# Designing a minibinder for a head-to-tail stopper

The target is a head-to-tail stopper protein from Micrococcales, or possibly one domain of it. Its binding site is a face of beta strands with an adjoining loop, offering both aromatic and charged side chains.

Target sequence: MGSMRHRGGETVTLHPLIDGAEDAHGNPIEEWGPDVERKKCAIEPRVHEVDTELGRSAVIYGFNVYDTFDSPVAEKDEMTVRGVRCKVDGEIARWLNPFTGQPKGSVITLKRVDG

The starting design is a helical minibinder of 94 residues: QHHFFLRLSRSEIRAAIQRIKEILENPETFDVKEAVEIIREFAKQVGGFNPEFIDQILEDLAENEDDDSDFVFFILFHYLYRILKALLRRLRHQ

The two are predicted to dock like this:
């Protein structure tokens, strides 16, 4: 069985956004569906280096999550990675080899949600 | 003072681009050693990459069964593609 999962990988939580949710008065609201676990994902911290008087320092502002090509995550969803709530930052890369067209996996780029 | 990032020459950029294209165009003959050498050589020079993450992924490959190797290859391909795009941008600005 050709698994696209990382044996030493981590579990992350997908928070699906319920499309079109409304309150009792018909006003749009954000409503989240049941959590979905994504097991055996590879997690790469996204870092900025900033210069300080004492040298360079690294700031983690999000994560790249490597999941299967058919990962159910959508761009409006959020995820929790290593206890940090994140939103999808841009389009999810359903990665195809750009020269052969073969599907290889998904790269889900995440940014921390402040607050 | 030997660790300041140096600009790559146009010929160095073109050579790196050709090496990466050959790897990506021939995934069935994927050379993990060459891919890792390219990543380690260029990732810091183009910025925004995490060489320690690659080291961890390679360590996991050595410990895992064959079916996990496809996942490692996906990550290495993606890293090479990120480097390729960065090198192409530099070539167009020189």
């Amino acid at each position: 069985m050709g698994s696209m999962r990382h044996r030493g990988g981590e579990t992350v939580t997908l928070h699906p956004l319920i499309d079109g949710a409304e309150d009792a008065h018909g006003n749009p609201i954000e409503e989240w569906g049941p959590d979905v676990e994504r097991k055996k994902c590879a997690i790469e911290p996204r870092v900025h280096e900033v210069d300080t008087e004492l040298g360079r320092s690294a700031v983690i502002y999000g994560f790249n999550v490597y999941d299967t090509f058919d990962s159910p995550v959508a761009e409006k969803d959020e995820m929790t990675v290593r206890g940090v709530r994140c939103k999808v930052d841009g389009e999810i890369a359903r990665w195809l080899n750009p020269f052969t067209g073969q599907p290889k996996g998904s790269v889900i780029t995440l940014k921390r949600v402040d607050g | 003072q030997h660790h300041f990032f140096l600009r790559l020459s146009r010929s160095e950029i073109r050579a790196a681009i050709q090496r990466i294209k050959e790897i990506l165009e021939n995934p069935e003959t994927f050379d993990v050693k060459e891919a890792v050498e390219i990543i380690r050589e260029f990732a810091k020079q183009v910025g925004g990459f995490n060489p320690e993450f690659i080291d961890q992924i390679l360590e996991d490959l050595a410990e895992n069964e064959d079916d996990d190797s496809d996942f490692v290859f996906f990550i290495l391909f993606h890293y090479l593609y990120r480097i390729l795009k960065a090198l192409l941008r530099r070539l167009r600005h020189q």

All structures and changes in binding described here are computational predictions, unconfirmed by measurement. Each variant is compared with the parent, the best design up to that point.

## The strand face around Glu44, Tyr66 and Trp95

The binder's fifth helix lies across the target's strands, and from it Arg82 forms a salt bridge with target Glu44. The first variant changes arginine 82 to tryptophan. Predicted binding is reduced. The tryptophan finds no steady contact, and binder Asn50 and Tyr79 also stop packing on Glu44. A neutral ring probably makes a poor replacement for a positive charge beside this carboxylate.

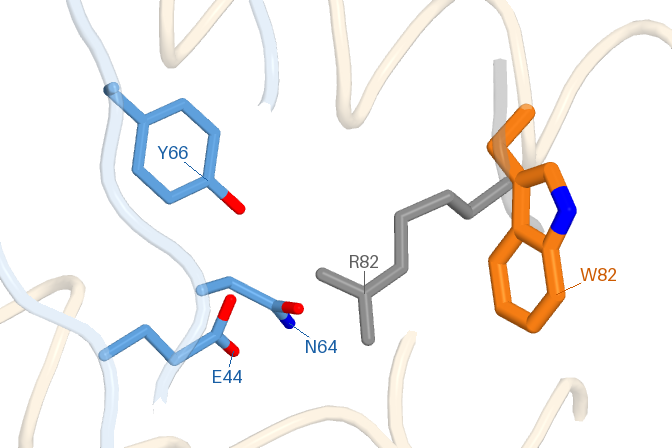
Arginine 82 to tryptophan near target Glu44, Asn64 and Tyr66, with the old side chain gray, the new one orange and target residues blue. Each close-up shows one of several predicted models, with close polar atoms joined by dashes; the text goes by what most predictions agree on, which may be fewer bonds.

Asn50, in a binder loop, packs on the same glutamate. Changing asparagine 50 to aspartate gives a poorer predicted binder. The aspartate still lies against Glu44, so repulsion between the two acids is a likely cause.

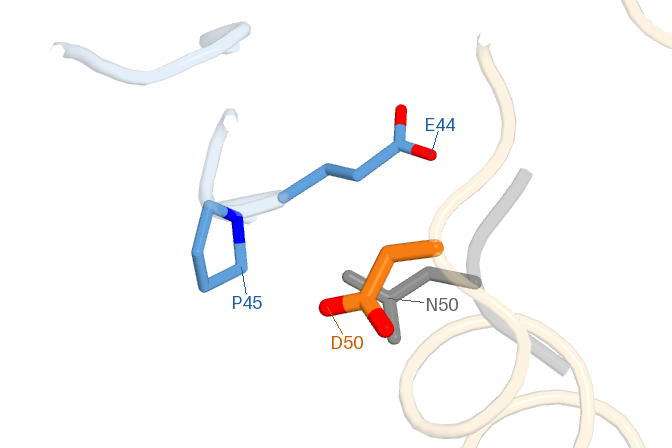
Asparagine 50 to aspartate, beside target Glu44 and Pro45.

On the fifth helix, Phe71 packs on target Ala42 and Tyr66. With the substitution of phenylalanine 71 to leucine, predicted binding is essentially unchanged. Leucine keeps only the Ala42 contact, and the Arg82 salt bridge is lost, while binder Phe77 gains contacts with target Asn97 and Pro98. These shifts may offset one another.

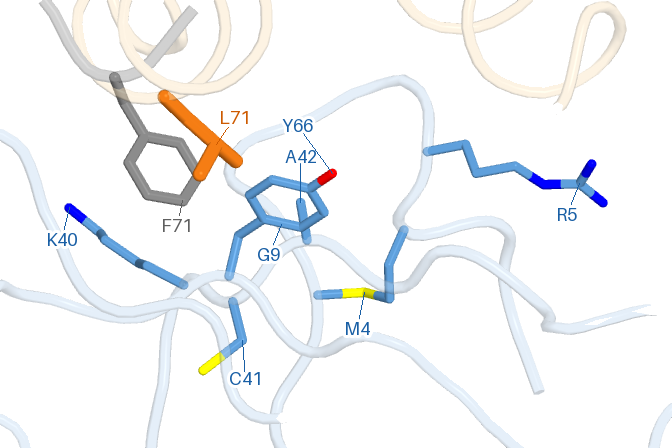
Phenylalanine 71 to leucine, with target Lys40, Cys41, Ala42 and Tyr66.

The next substitution is phenylalanine 77 to glutamine, replacing a ring that rests on target Trp95 and Lys104. This variant scores above the parent and takes its place. Glutamine still packs on Trp95 and adds a hydrogen bond to target Asn97. An amide seems well suited to this border between an aromatic surface and a polar loop.

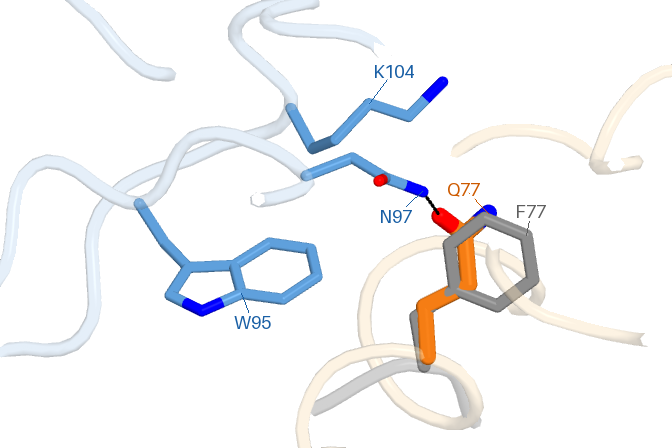
Phenylalanine 77 to glutamine, among target Trp95, Asn97 and Lys104.

From the binder's fourth helix, Phe53 covers target Ala42, Ile43, Glu44 and Tyr66. Changing phenylalanine 53 to leucine leaves predicted affinity about level, and the parent is retained. Leucine reaches only Ala42, but binder His78 gains a hydrogen bond to Tyr66, which may compensate for the smaller footprint.

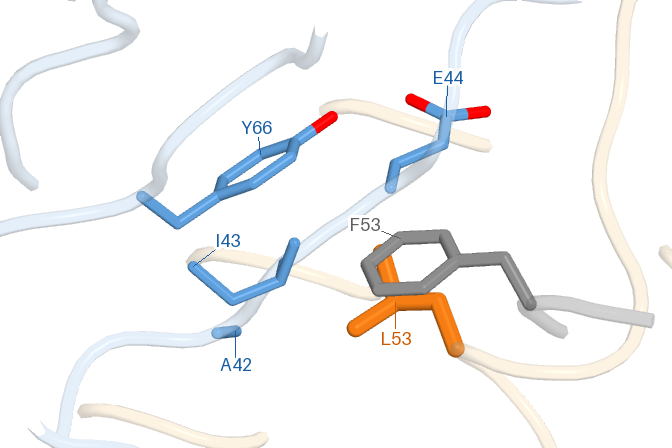
Phenylalanine 53 to leucine, facing target Ala42, Ile43, Glu44 and Tyr66.

Two substitutions now come together: lysine 21 to isoleucine and phenylalanine 74 to histidine. Lys21, on the second helix, packs on target Phe99, while Phe74 sits among target Tyr66, Trp95 and the strand from Lys104 to Val107. Predicted affinity falls sharply. Ile21 makes no steady contact, His74 misses Val107, and both the Gln77 hydrogen bond and binder Leu84's contact with Phe99 disappear. A smaller, more polar ring may fill the hydrophobic patch poorly, although either substitution could be responsible.

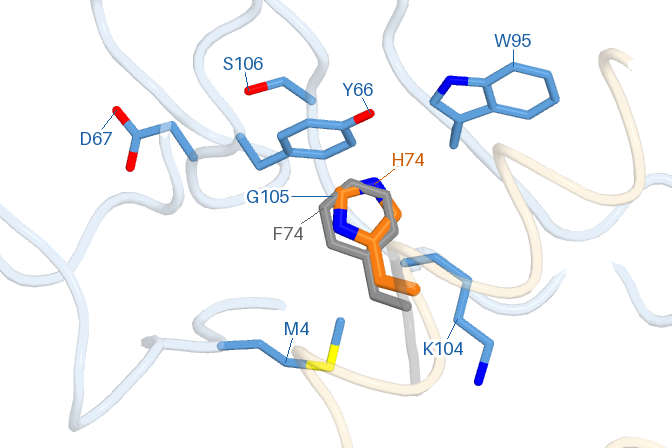
Phenylalanine 74 to histidine, with target Tyr66, Trp95, Lys104, Gly105 and Ser106.

## The target's Asn97 loop and amino-terminal segment

Pro27, in a binder loop, touches only target Thr100. The substitution of proline 27 to glutamate improves predicted binding, and this variant becomes the parent. The glutamate hydrogen bonds to target Asn97 and Thr100, packs on Thr100 and Gln102, and forms a salt bridge with Lys104. Reaching this cluster of donors apparently outweighs the loss of the hydrogen bonds from Gln77 to Asn97 and from Tyr79 to Glu44.

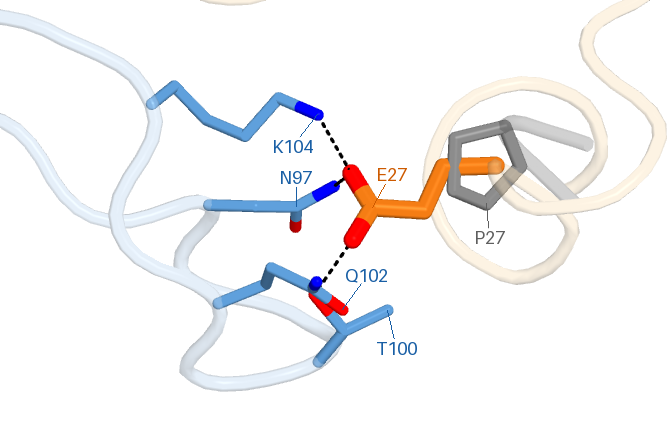
Proline 27 to glutamate, with target Asn97, Thr100, Gln102 and Lys104.

Another binder loop residue, Asp67, has no steady contact with the target. For aspartate 67 to glutamate, predicted binding is unchanged. The longer side chain carries the same charge and likewise finds no partner, so the parent keeps its aspartate.

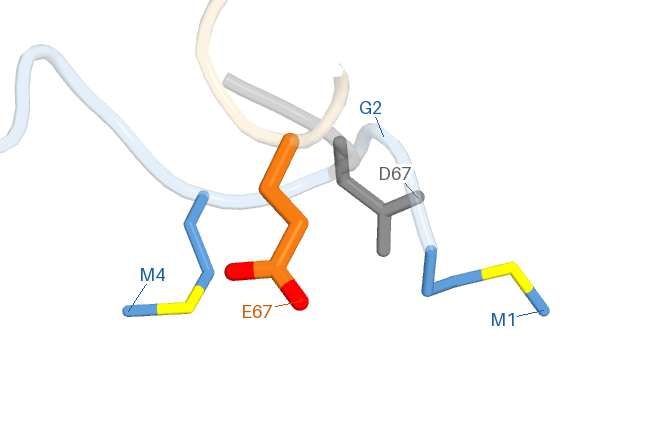
Aspartate 67 to glutamate, near target Met1, Gly2 and Met4.

The following variant pairs valine 46 to leucine with aspartate 60 to glutamate. Val46, on the third helix, makes no lasting target contact, and Asp60, on the fourth, only grazes target His6, Arg7 and Gly8. The pair scores level with the parent and is set aside. Leu46 stays out of the interface, and Glu60 packs on His6. That contact and small gains around target Ala42 and Glu44 seem to add little.

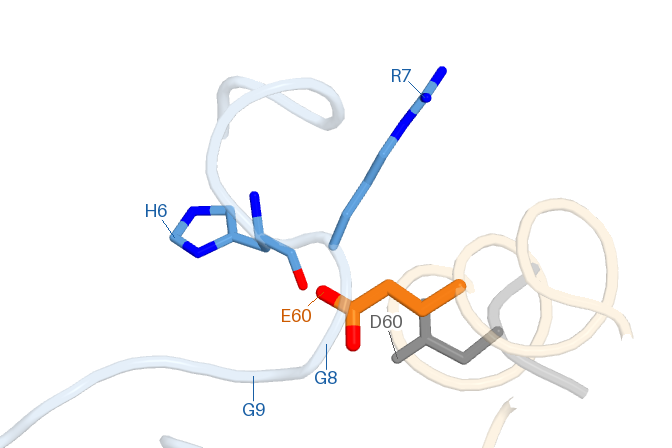
Aspartate 60 to glutamate, alongside target His6, Arg7, Gly8 and Gly9.

Changing aspartate 60 to alanine removes the charge from the same lightly touching position. Predicted affinity holds steady. Alanine just brushes target Arg7, and binder Asn50 loses a hydrogen bond to the backbone of target Pro45. The acid at position 60 therefore appears dispensable.

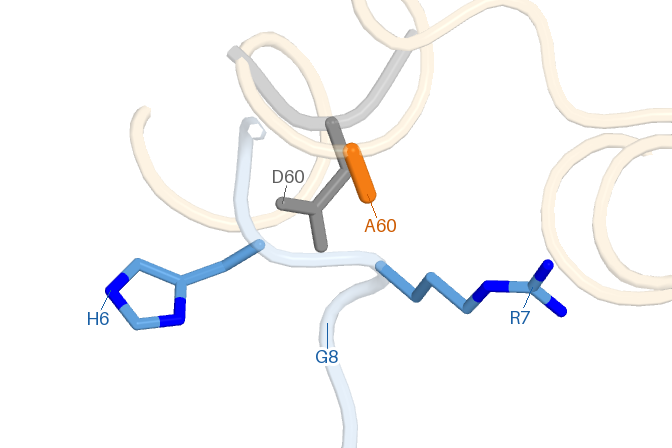
Aspartate 60 to alanine, next to target His6, Arg7 and Gly8.

## The aromatic patch and the loop beside it

Binder Phe74, which spans target Tyr66, Trp95 and Lys104 through Val107, is next changed alone, from phenylalanine 74 to leucine. The variant scores far below the parent. Leucine retains only Trp95 and Lys104, the binder shifts on the target, and its Phe53 and Phe71 both leave Tyr66. Hydrophobicity alone seems insufficient here. Taken with the histidine variant, this suggests that a broad, flat, nonpolar ring seats the helix and positions its neighbours.

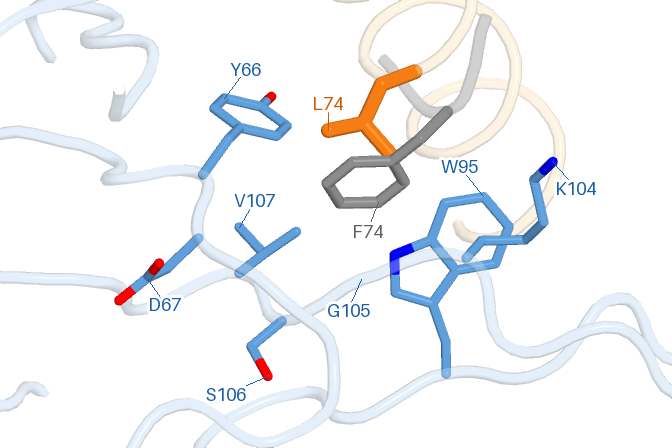
Phenylalanine 74 to leucine, amid target Tyr66, Trp95 and Lys104 through Val107.

Farther along that helix, Leu84 packs on target Phe99. Changing leucine 84 to isoleucine makes no appreciable difference to predicted binding, and leucine stays. Isoleucine only skims Phe99, while binder Gln77 picks up a hydrogen bond to target Lys104. The exact fit at position 84 appears to matter little.

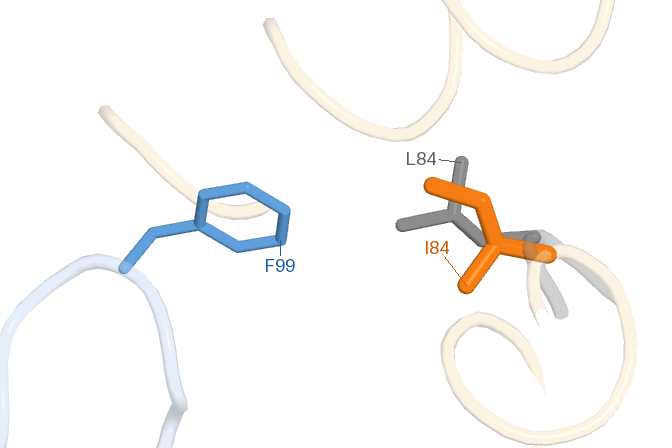
Leucine 84 to isoleucine, beside target Phe99.

Glutamate 27 to threonine is then combined with asparagine 50 to tyrosine. In the parent, Glu27 engages target Asn97, Thr100, Gln102 and Lys104, and Asn50 hydrogen bonds to the backbone of Pro45. Predicted binding is about the same, so neither substitution is carried forward. Thr27 merely packs on Thr100, whereas Tyr50 lies on target Pro45 and Val47. The new packing may repay the lost polar contacts, but the two effects cannot be separated.

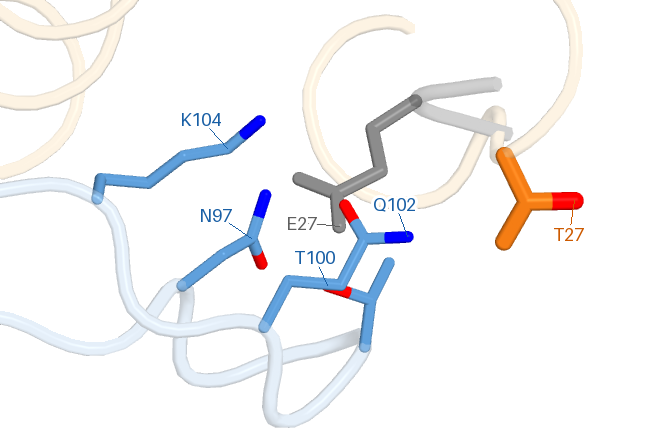
Glutamate 27 to threonine, with target Asn97, Thr100, Gln102 and Lys104.

Another pair, asparagine 50 to histidine and tyrosine 81 to leucine, alters that bond to Pro45 along with a fifth-helix ring lying on target Trp95 and Pro98. The result is a much poorer predicted binder. His50 makes only glancing contacts, Leu81 keeps both partners, and binder Arg82 loses a hydrogen bond to target Tyr66. Leucine may cover Trp95 and Pro98 less fully than a ring does, though the histidine could equally be the cause.

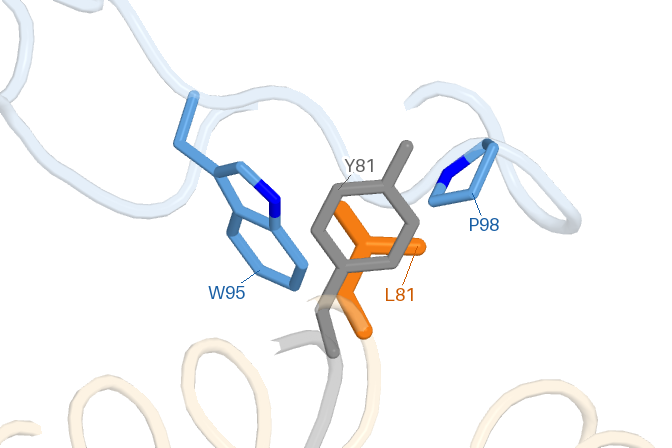
Tyrosine 81 to leucine, against target Trp95 and Pro98.

Leucine 24 to glutamate and glutamate 27 to alanine both lie opposite the target's loop. Leu24, on the second helix, packs on Phe99 and hydrogen bonds through its backbone to Asn97, while Glu27 holds its polar cluster. Together they are predicted to diminish binding greatly. Glu24 hardly reaches Phe99, Ala27 touches only Phe99, and binder Tyr81 and Leu84 lose Pro98 and Phe99, respectively. Placing a charge beside a nonpolar ring while removing the nearby hydrogen bonds probably loosens the whole loop contact, with each substitution's share unknown.

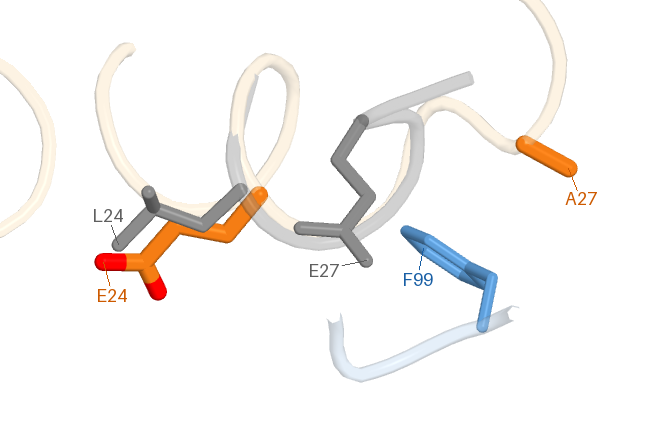
Leucine 24 to glutamate and glutamate 27 to alanine near target Phe99, with the old binder laid onto the new pose.

Changing tyrosine 81 to phenylalanine removes just the hydroxyl from the ring on target Trp95 and Pro98. This variant scores alongside the parent, which is retained. Both contacts persist, suggesting that the ring does the packing and the hydroxyl contributes little.

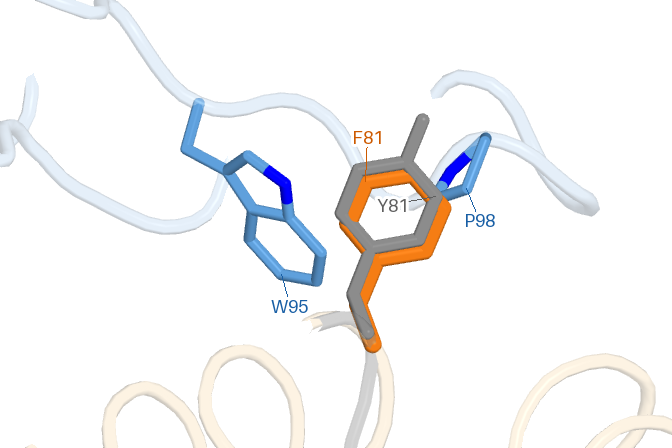
Tyrosine 81 to phenylalanine, against target Trp95 and Pro98.

## Around Glu44, Tyr66 and the edges of the site

Aspartate 60 to glutamate returns, now with tyrosine 79 to leucine. Asp60 grazes the target's amino-terminal segment, and Tyr79, on the fifth helix, lightly touches Glu44. Predicted affinity rises, and both substitutions enter the parent. Glu60 has no steady contact and Leu79 only brushes target Tyr66, but binder Asn50 gains packing and a backbone hydrogen bond with Glu44, and Phe53 packs on Ala42. The benefit may be indirect, with a smaller residue at 79 letting its neighbours settle. Earlier changes at 60 were neutral, which hints at the leucine, but it is never tested alone.

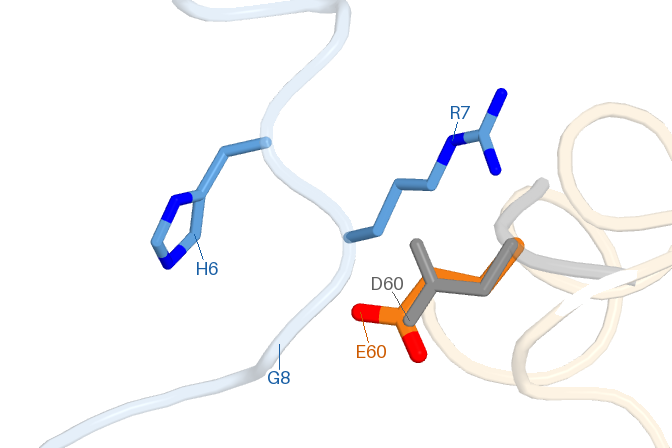
Aspartate 60 to glutamate, near target His6, Arg7 and Gly8.

Glutamate 27 to glutamine and arginine 82 to serine remove two charges. Glu27 pairs with target Lys104 and hydrogen bonds to Asn97 and Thr100; Arg82 pairs with Glu44 and hydrogen bonds to Tyr66. Predicted binding is severely reduced. Gln27 keeps only packing on Thr100, and Ser82 has no steady partner. Losing salt bridges on both sides of the site is the likely reason, although their separate costs are unresolved.

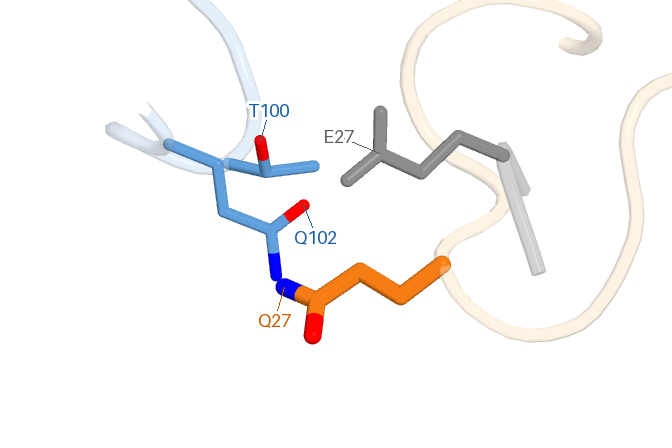
Glutamate 27 to glutamine near target Thr100 and Gln102, with the old binder laid onto the new pose.

Phenylalanine 49 to methionine, at a loop position that skims target Glu44, is combined with phenylalanine 71 to leucine, where the ring now packs on target Tyr66 and Asp67. Predicted affinity scarcely moves, and the parent stands. Met49 remains marginal, and Leu71 packs on Ala42 and Tyr66. As before, an aliphatic side chain seems adequate at 71.

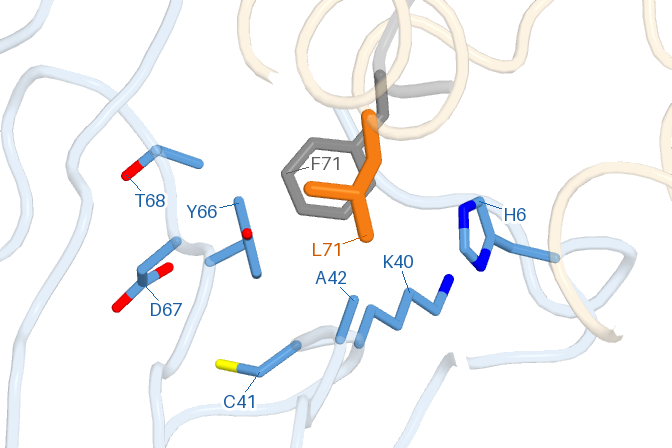
Phenylalanine 71 to leucine, with target Ala42, Tyr66, Asp67 and Thr68.

## What this target wants from a binder

The best design carries four substitutions: proline 27 to glutamate, aspartate 60 to glutamate, phenylalanine 77 to glutamine and tyrosine 79 to leucine. It scores far above the starting design, and its interface is predicted with confidence.

Final sequence: QHHFFLRLSRSEIRAAIQRIKEILENEETFDVKEAVEIIREFAKQVGGFNPEFIDQILEELAENEDDDSDFVFFILQHLLYRILKALLRRLRHQ

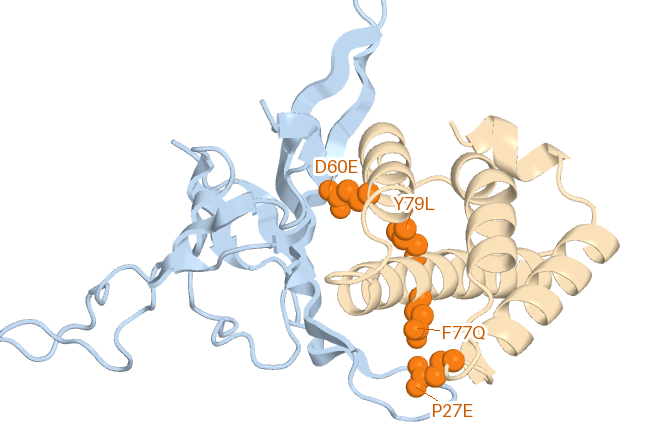
The final complex, with the target pale blue, the binder pale orange and side chains that differ from the start as orange spheres.

The predictions favor a nonpolar center with matched polar groups on either side. At the center, binder Phe74 lies among target Tyr66, Trp95 and Val107, with Ile75 and His78 packing alongside. Either tyrosine or phenylalanine serves at 81, over Trp95 and Pro98.

At the target's loop, they favor binder Glu27 reaching Asn97, Thr100 and Lys104, Gln77 bridging Trp95 and Asn97, and the side chains of Lys21, Leu24 and Leu84 around Phe99. On the other side, they favor Arg82 opposite target Glu44, with a neutral residue such as asparagine at 50. Leucine is tolerated at 53, 71 and 79, and positions 60 and 67 appear permissive.

The clearest things to avoid, by these predictions, are shrinking the ring at 74, placing an acid at 50 beside target Glu44, and trading Arg82 for a side chain that cannot engage that glutamate. Paired substitutions also caution against a charge at 24 and against stripping the polar contacts at 27 with nothing gained in return.